# Mutating a minibinder against a DjlA N-terminal domain-containing protein

The target is the co-chaperone DjlA N-terminal domain-containing protein from a BD1-7 clade bacterium.

Target sequence: MIKAIQQFFEQSLTSTSPHSEDELNLATAALLVEVMVADDHGGELERAQLIKLLEKEFAVDVDHVEELLTHAEASVKESNDLYQFTRQINDNFQYPEKTHLIEALWRIAYADGRLDKYEEYTIRKISELLYVHHNDFIKAKITARSSND

Starting minibinder: SREELERRLREVVELLFEKFPGLSERQKEEVRRALDRYLEVRTSAARDEVIEQLRRILGLPEQNARNFLRGYYFFDVMMAEELREEARARRRAQ

The predicted pose of the binder on its target:
């Protein structure tokens, strides 16, 4: 664990990316929105849950999260192309950040106690585009289900 | 526990300082204070402050400072989750 932490920070300190932090935050929020709206359950309660998730787990500034989420909702409405968002994640997230994102997607899908087939399909497609291994995809699902207990 | 999480985060900050020899104790304290404030407040202003301290004190390019801060917060989240997982596992084993 200590060595893995050191390697993670070494990469963070030396990595350069052409993408802005705003683009990364938008991509993150958009992927979460894709799952939230997959079964037409996107209400004010679910939206408030996304705001807390972005603030608490993805380091989105508390004074900008509402604006970010509004922008993400609009972007998802305008396009079905997951690739524009997953590319930003692939360019900027290390693997542990990707598996954390997949787990967050599963938590959204399980939020109402049911798993819709379209939500599962959407999360699987995102996971594949992020190059998350099948075993980690399944582990994230199991962990997210247990967290809702 | 909260105390254990804070201890682990302090270890991460000390690893950061090992990469930048020649920092004064005042410089180290400035960085610690900025990181602590960001974890408490989490506004764009607090984020900009800590990024500027990392740039000024450590000489990091802005993007590297942003990447470090995202990683620092990510580990705060993941270590808190790990501690919660350990507590749940102990309860199930009883």
């Amino acid at each position: 664990m200590i060595k893995a932490i050191q390697q993670f920070f070494e990469q963070s300190l030396t990595s350069t990316s052409p993408h802005s932090e705003d683009e990364l935050n938008l991509a993150t929020a958009a992927l979460l929105v894709e799952v939230m709206v997959a079964d037409d359950h996107g209400g004010e309660l679910e939206r408030a849950q996304l705001i807390k998730l972005l603030e608490k787990e993805f380091a989105v500034d508390v004074d900008h999260v509402e604006e970010l989420l509004t922008h993400a909702e609009a972007s998802v409405k305008e396009s079905n192309d997951l690739y524009q968002f997953t590319r930003q994640i692939n360019d900027n997230f290390q693997y542990p950040e990707k598996t954390h994102l997949i787990e967050a997607l599963w938590r959204i899908a399980y939020a109402d106690g049911r798993l819709d087939k379209y939500e599962e399909y959407t999360i699987r497609k995102i996971s594949e585009l992020l190059y998350v291994h099948h075993n980690d995809f399944i582990k994230a699902k199991i962990t997210a289900r247990s967290s809702n207990d | 526990s909260r105390e254990e999480l804070e201890r682990r985060l302090r270890e991460v900050v000390e690893l950061l300082f090992e990469k930048f020899p020649g920092l004064s104790e005042r410089q180290k304290e400035e960085v610690r204070r900025a990181l602590d404030r960001y974890l408490e407040v989490r506004t764009s202003a607090a984020r900009d402050e800590v990024i500027e301290q990392l740039r000024r004190i450590l000489g990091l390019p802005e993007q590297n400072a942003r990447n470090f801060l995202r990683g620092y917060y990510f580990f705060d989240v993941m270590m808190a989750e790990e501690l919660r997982e350990e507590a749940r596992a102990r309860r199930r084993a009883q």

All structures and binding outcomes here are computed, and none has been measured.

## Round 1: K19I and F75P

Once K19I and F75P are introduced, the predicted interaction weakens sharply, and the model cannot place the binder reliably. In the starting design, which is the first reference, binder K19 forms a salt bridge with target E10, and binder F75 rests against target I5, F8 and F9. Isoleucine cannot pair with a charge, while proline removes the aromatic ring and may distort the binder's fourth helix. Either could be responsible.

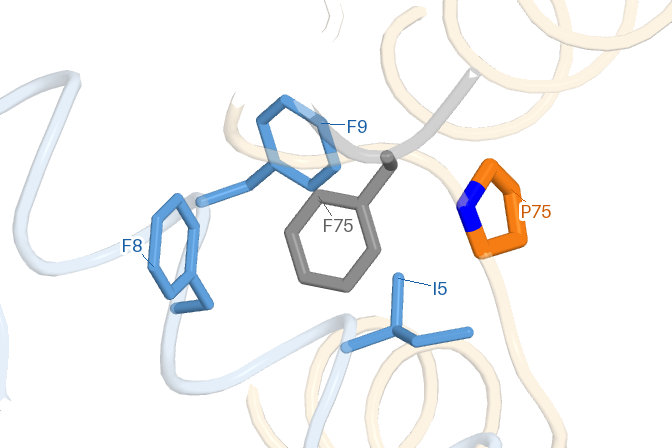
F75P overlaid on the reference pose near target I5, F8 and F9, with the old side chain gray, the new one orange and target residues blue. Each close-up shows one of several predicted models, with close polar atoms joined by dashes; a bond that most other predictions lack is treated as absent in the text.

## Round 2: F75V and M78Q

Per the model, F75V with M78Q probably leaves affinity about where it was. Binder V75 still meets target I5 and F9 but no longer reaches F8. Glutamine at 78 replaces methionine's packing against target H100 with a hydrogen bond, and binder N67 gains one to target S15. The smaller hydrophobe may be adequate, or these polar contacts may offset a loss. The reference stands.

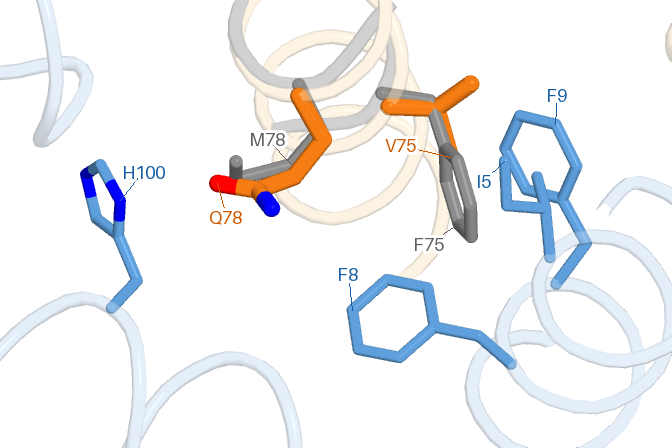
F75V and M78Q with target I5, F8, F9 and H100.

## Round 3: L16K and Y72K

Within the binder, the L16K and Y72K changes greatly decrease predicted affinity, leaving no dependable docking arrangement. Binder L16, in the first helix, lies against target L13, while binder Y72 only grazes target F9. Each mutation puts a charge near a nonpolar surface, a plausible cost, but this round cannot separate them.

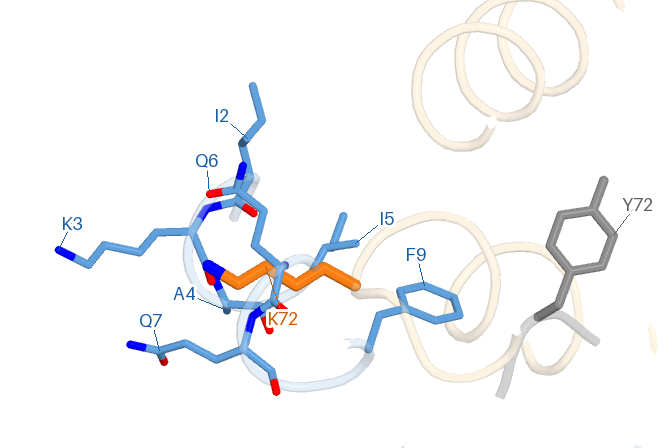
Y72K overlaid on the reference pose beside target residues I2 through Q7 and F9.

## Round 4: R8M and R70W

Once R8M and R70W are in place, the modelled interaction becomes far weaker and its geometry uncertain. Binder R8 hardly meets target M1. Binder R70 is much more involved: it leans on target L24 and F93, hydrogen-bonds to the N92 backbone and pairs with E97. Tryptophan offers bulk without the charge, making R70W the likelier cause, though it is not tested alone.

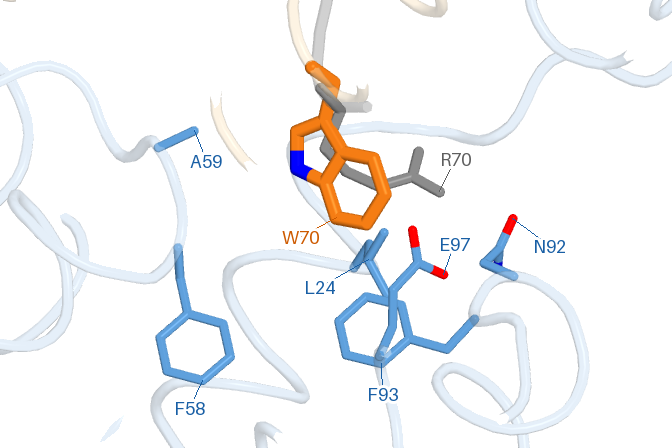
R70W among target L24, F58, A59, N92, F93 and E97.

## Round 5: R47F

Per the model, R47F probably lowers affinity a great deal, and no convincing complex emerges. In the reference, R47 extends from the binder's third helix to form salt bridges with target E21 and D61. Phenylalanine has neither charge nor a side-chain hydrogen-bond donor, so it is presumably a poor partner for this polar patch.

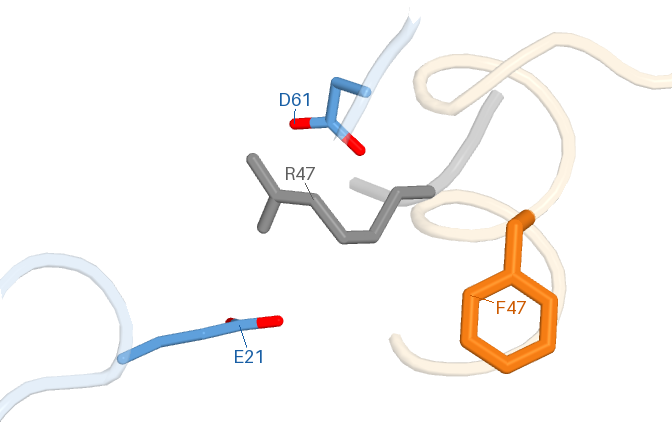
R47F overlaid on the reference pose near target E21 and D61.

## Round 6: R42F

Within the binder, the R42F change sharply decreases expected affinity, and the binding mode is left unresolved. R42 sits in a binder loop, hydrogen-bonding to the backbone of target E55 and pairing backbone to backbone with target V62. Phenylalanine would relieve the nearness of like charges at target K56, but the arginine's polar reach seems to be worth more.

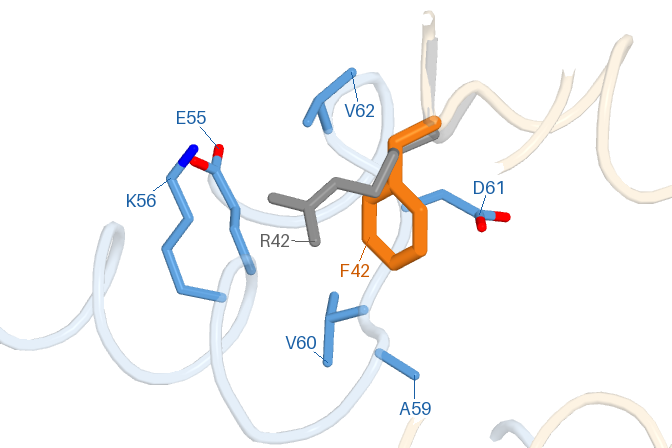
R42F beside target E55, K56 and A59 through V62.

## Round 7: N67L

Once N67L is introduced, the predicted interaction weakens greatly. Leucine lies against target S12, just as the binder's asparagine does. Elsewhere, binder R42 loses its bond to the target E55 backbone, and packing is lost between binder R47 and target D61 and between binder R70 and target L24. New contacts, such as binder E85 against target T143, evidently do not compensate. The site may prefer an amide, although the local contacts do not explain the drop.

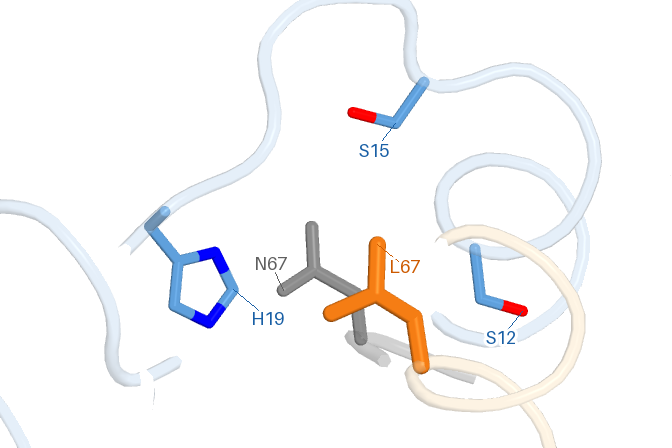
N67L near target S12, S15 and H19.

## Round 8: T43K and N67T

Per the model, T43K with N67T probably lowers affinity steeply. Lysine at binder loop position 43 only skims target D61, V62 and D63, as threonine does, and forms no salt bridge. T67 largely withdraws from target S12. Binder R42 and S44 also lose hydrogen bonds, to the target's E55 backbone and D63 respectively. The result fits a preference for asparagine at 67, but a disturbed loop could explain it too.

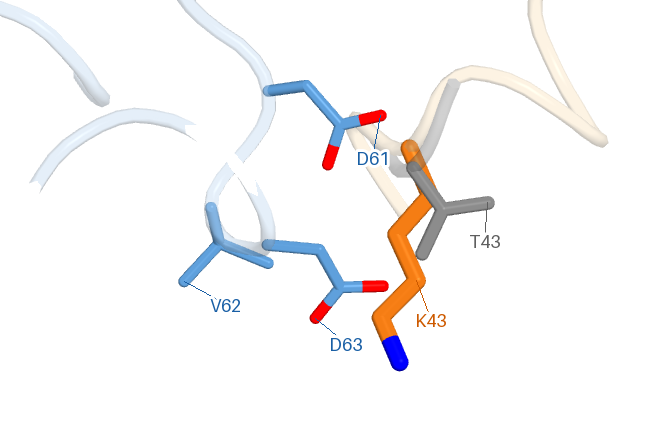
T43K alongside target D61, V62 and D63.

## Round 9: R42I and N64M

Within the binder, the R42I and N64M changes decrease computed affinity severely, with no trustworthy placement on the target. Binder N64 rests on target L13 and hydrogen-bonds to the backbones of L13 and S15, an arrangement methionine is unlikely to reproduce. Isoleucine, like phenylalanine before it, strips position 42 of its polar tip. The share of each mutation is unknown.

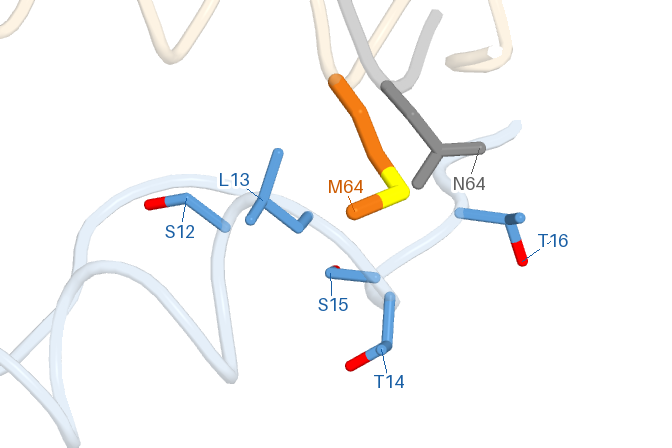
N64M overlaid on the reference pose next to target S12 through T16.

## Round 10: E82R

Once E82R is introduced, the modelled interaction weakens so much that the binder has no well-defined position. Binder E82 makes only glancing contact with target M1, so its contacts do not account for the loss. Reversing the charge may upset the electrostatics near the target's amino terminus or within the binder itself.

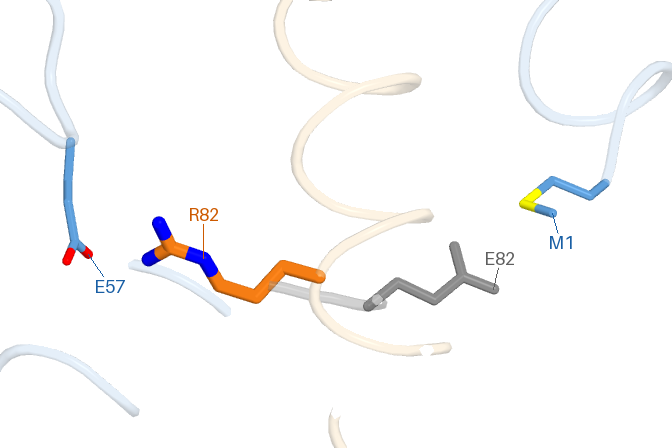
E82R overlaid on the reference pose near target M1 and E57.

## Round 11: Y72K

Per the model, Y72K alone probably lowers affinity drastically, again without a reliable complex. It is therefore sufficient for a loss like that of round 3, and the effect of L16K remains open. Since the binder's tyrosine scarcely reaches target F9, its role may be to support the surrounding structure.

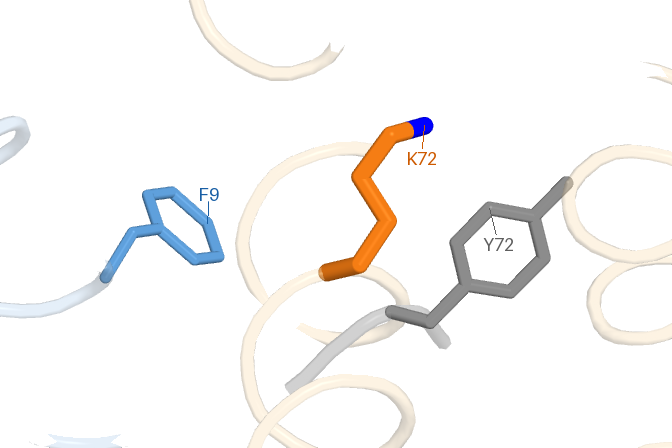
Y72K next to target F9.

## Round 12: F74R

Within the binder, the F74R change greatly decreases predicted affinity, and the docking becomes uncertain. F74 nestles among target F8, P96, E97 and H100. Arginine might seem a natural partner for E97, but binder R70 already pairs with it. The site probably needs a nonpolar side chain against the surrounding rings.

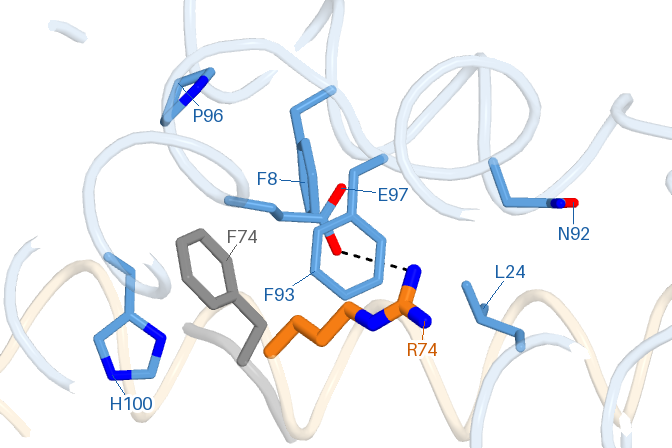
F74R among target F8, L24, N92, F93, P96, E97 and H100.

## Round 13: Y73H

Once Y73H is introduced, the predicted interaction strengthens. Binder Y73 hydrogen-bonds to the backbones of target E55 and K56 and lies against K56, E57 and A59. Histidine keeps the K56 backbone bond and the packing on E57 and A59, and gives up the rest. Its smaller polar ring may sit more comfortably at the end of this target helix, though no added contact explains the gain. The Y73H design becomes the reference.

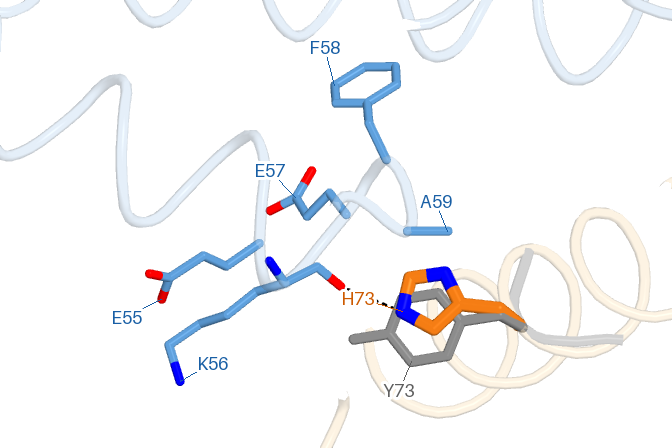
Y73H against target E55, K56, E57, F58 and A59.

## Round 14: R92Y

Per the model, R92Y probably does not alter affinity appreciably. Near the binder's carboxyl terminus, R92 has no persistent partner, and tyrosine merely brushes target D149. Binder R42 gains a salt bridge to target E55, while binder S44 loses its bonds to target D63 and binder R47 its pairing with target E21. Position 92 appears peripheral, and the mutation is not kept.

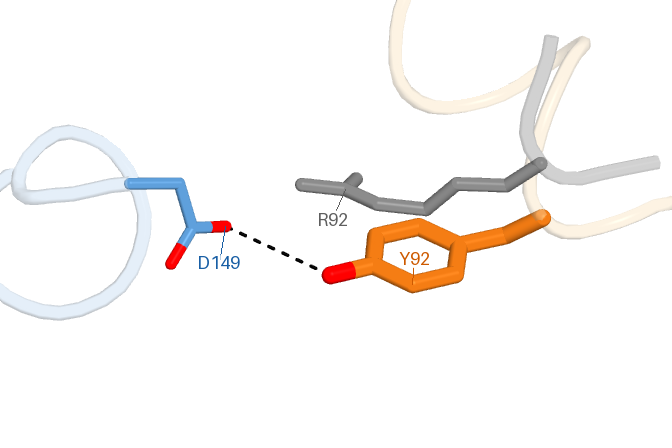
R92Y near target D149.

## Round 15: S44Q

Within the binder, the S44Q change leaves expected affinity roughly the same. Serine hydrogen-bonds to target D63 through both side chain and backbone. With glutamine, the backbone bonds to target D61 instead, and packing on D61 persists. Binder R42 pairs with target E55, while binder K19 and R47 lose their salt bridges to target E10 and E21. This polar network seems able to exchange partners at little cost. The reference retains S44.

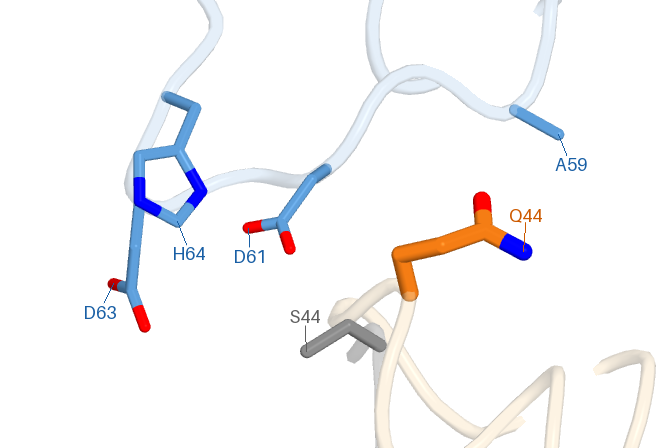
S44Q beside target A59, D61, D63 and H64.

## Round 16: Y72L

Once Y72L is introduced, the computed interaction weakens greatly. Yet the binder's leucine sits firmly against target F9, which tyrosine only grazes, so the contacts do not explain the result. With lysine and leucine both unfavorable, tyrosine's ring or hydroxyl may supply something that hydrophobicity alone cannot.

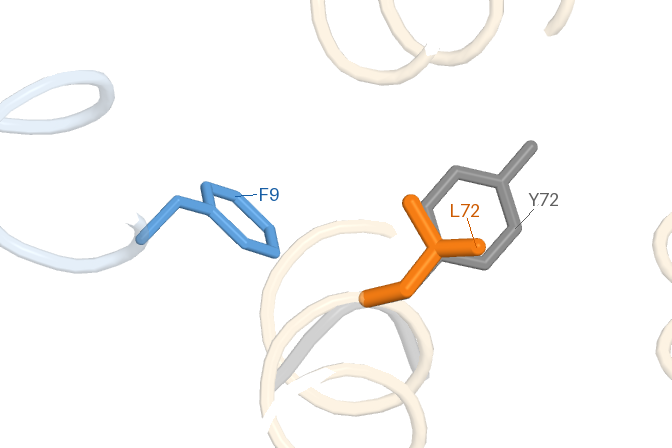
Y72L next to target F9.

## Round 17: F68I and F74L

Per the model, F68I with F74L probably boosts affinity. Binder I68 preserves the contacts with target F9 and L13, while binder L74 keeps target P96, E97 and H100 but lets go of F8. In the binder's first helix, V12 now reaches target I5, and L15 reaches I2 and I5. Binder L16 leaves target L13, and binder S44 releases target D63.

Smaller nonpolar side chains may let the helices settle together more snugly, although neither mutation can be credited separately. Both are carried into the new reference.

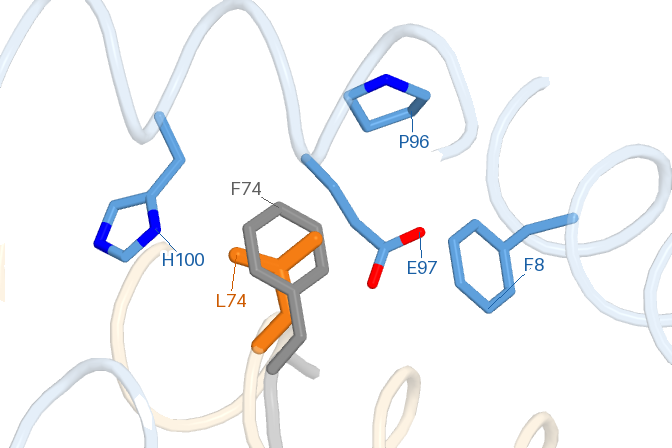
F74L among target F8, P96, E97 and H100.

## Round 18: T43R and F75V

Within the binder, the T43R and F75V changes sharply decrease predicted affinity. R43 gains packing on target V62 and D63 and a salt bridge to D63, but V75 holds only I5 of the target's I5, F8 and F9. Binder L15 loses target I5, and binder E85 and R88 lose contacts with target S146 and S147.

F75V is tolerated alongside M78Q in round 2, so it may be costly only once positions 68 and 74 have shrunk. Alternatively, the fault may lie with a long basic residue at 43, also present in round 8. Neither mutation is kept.

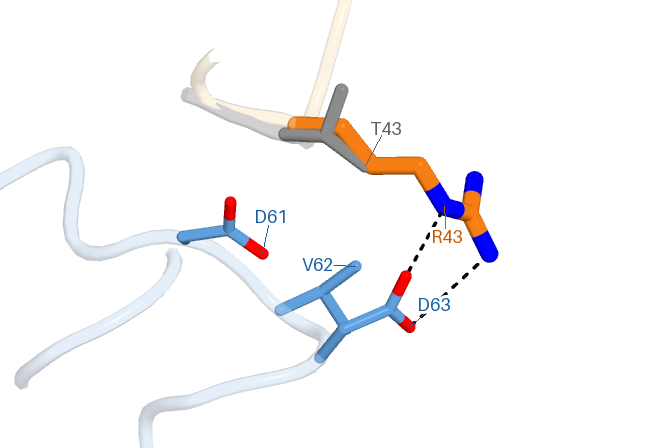
T43R alongside target D61, V62 and D63.

## The resulting design

The best design is that of round 17, carrying F68I, Y73H and F74L. It is predicted to bind far better than the starting design, with a confidently modelled interface.

Final sequence: SREELERRLREVVELLFEKFPGLSERQKEEVRRALDRYLEVRTSAARDEVIEQLRRILGLPEQNARNILRGYHLFDVMMAEELREEARARRRAQ

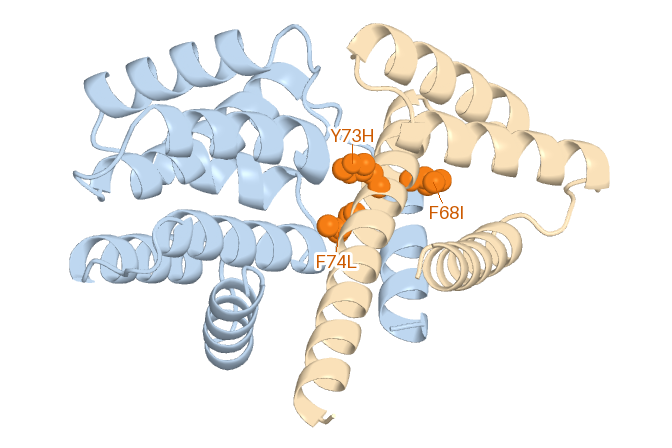
The final complex, with the target pale blue, the binder pale orange and side chains that differ from the start as orange spheres.

## What this target wants from a binder

The predictions favor nonpolar cover for the target's amino-terminal helix, especially I5, F8, F9 and L13, supplied by binder V12, L15, L16, I68 and F75. They also favor a hydrophobe at binder position 74, facing target P96, E97 and H100. Isoleucine at 68 and leucine at 74 together do better than the phenylalanines. At 73, histidine is preferred to tyrosine, bonding to the target K56 backbone.

Around this core, the model favors keeping polar side chains. Binder R42 and R47 engage the target stretch from E55 to V62, and binder N67 meets target S12. Binder K19, N64 and R70, facing target E10, L13 and N92 with E97, also look worth retaining, though each is changed only alongside another mutation. Binder positions 44 and 92 tolerate the substitutions tried.

The predictions argue against hydrophobes at binder positions 42, 47 and 67 and against arginine at 74, and less conclusively against proline at 75 and long basic residues at 43. They also favor leaving binder Y72 and E82 alone, despite their slight contact with the target. Against this surface, an added contact does not by itself signal stronger predicted binding.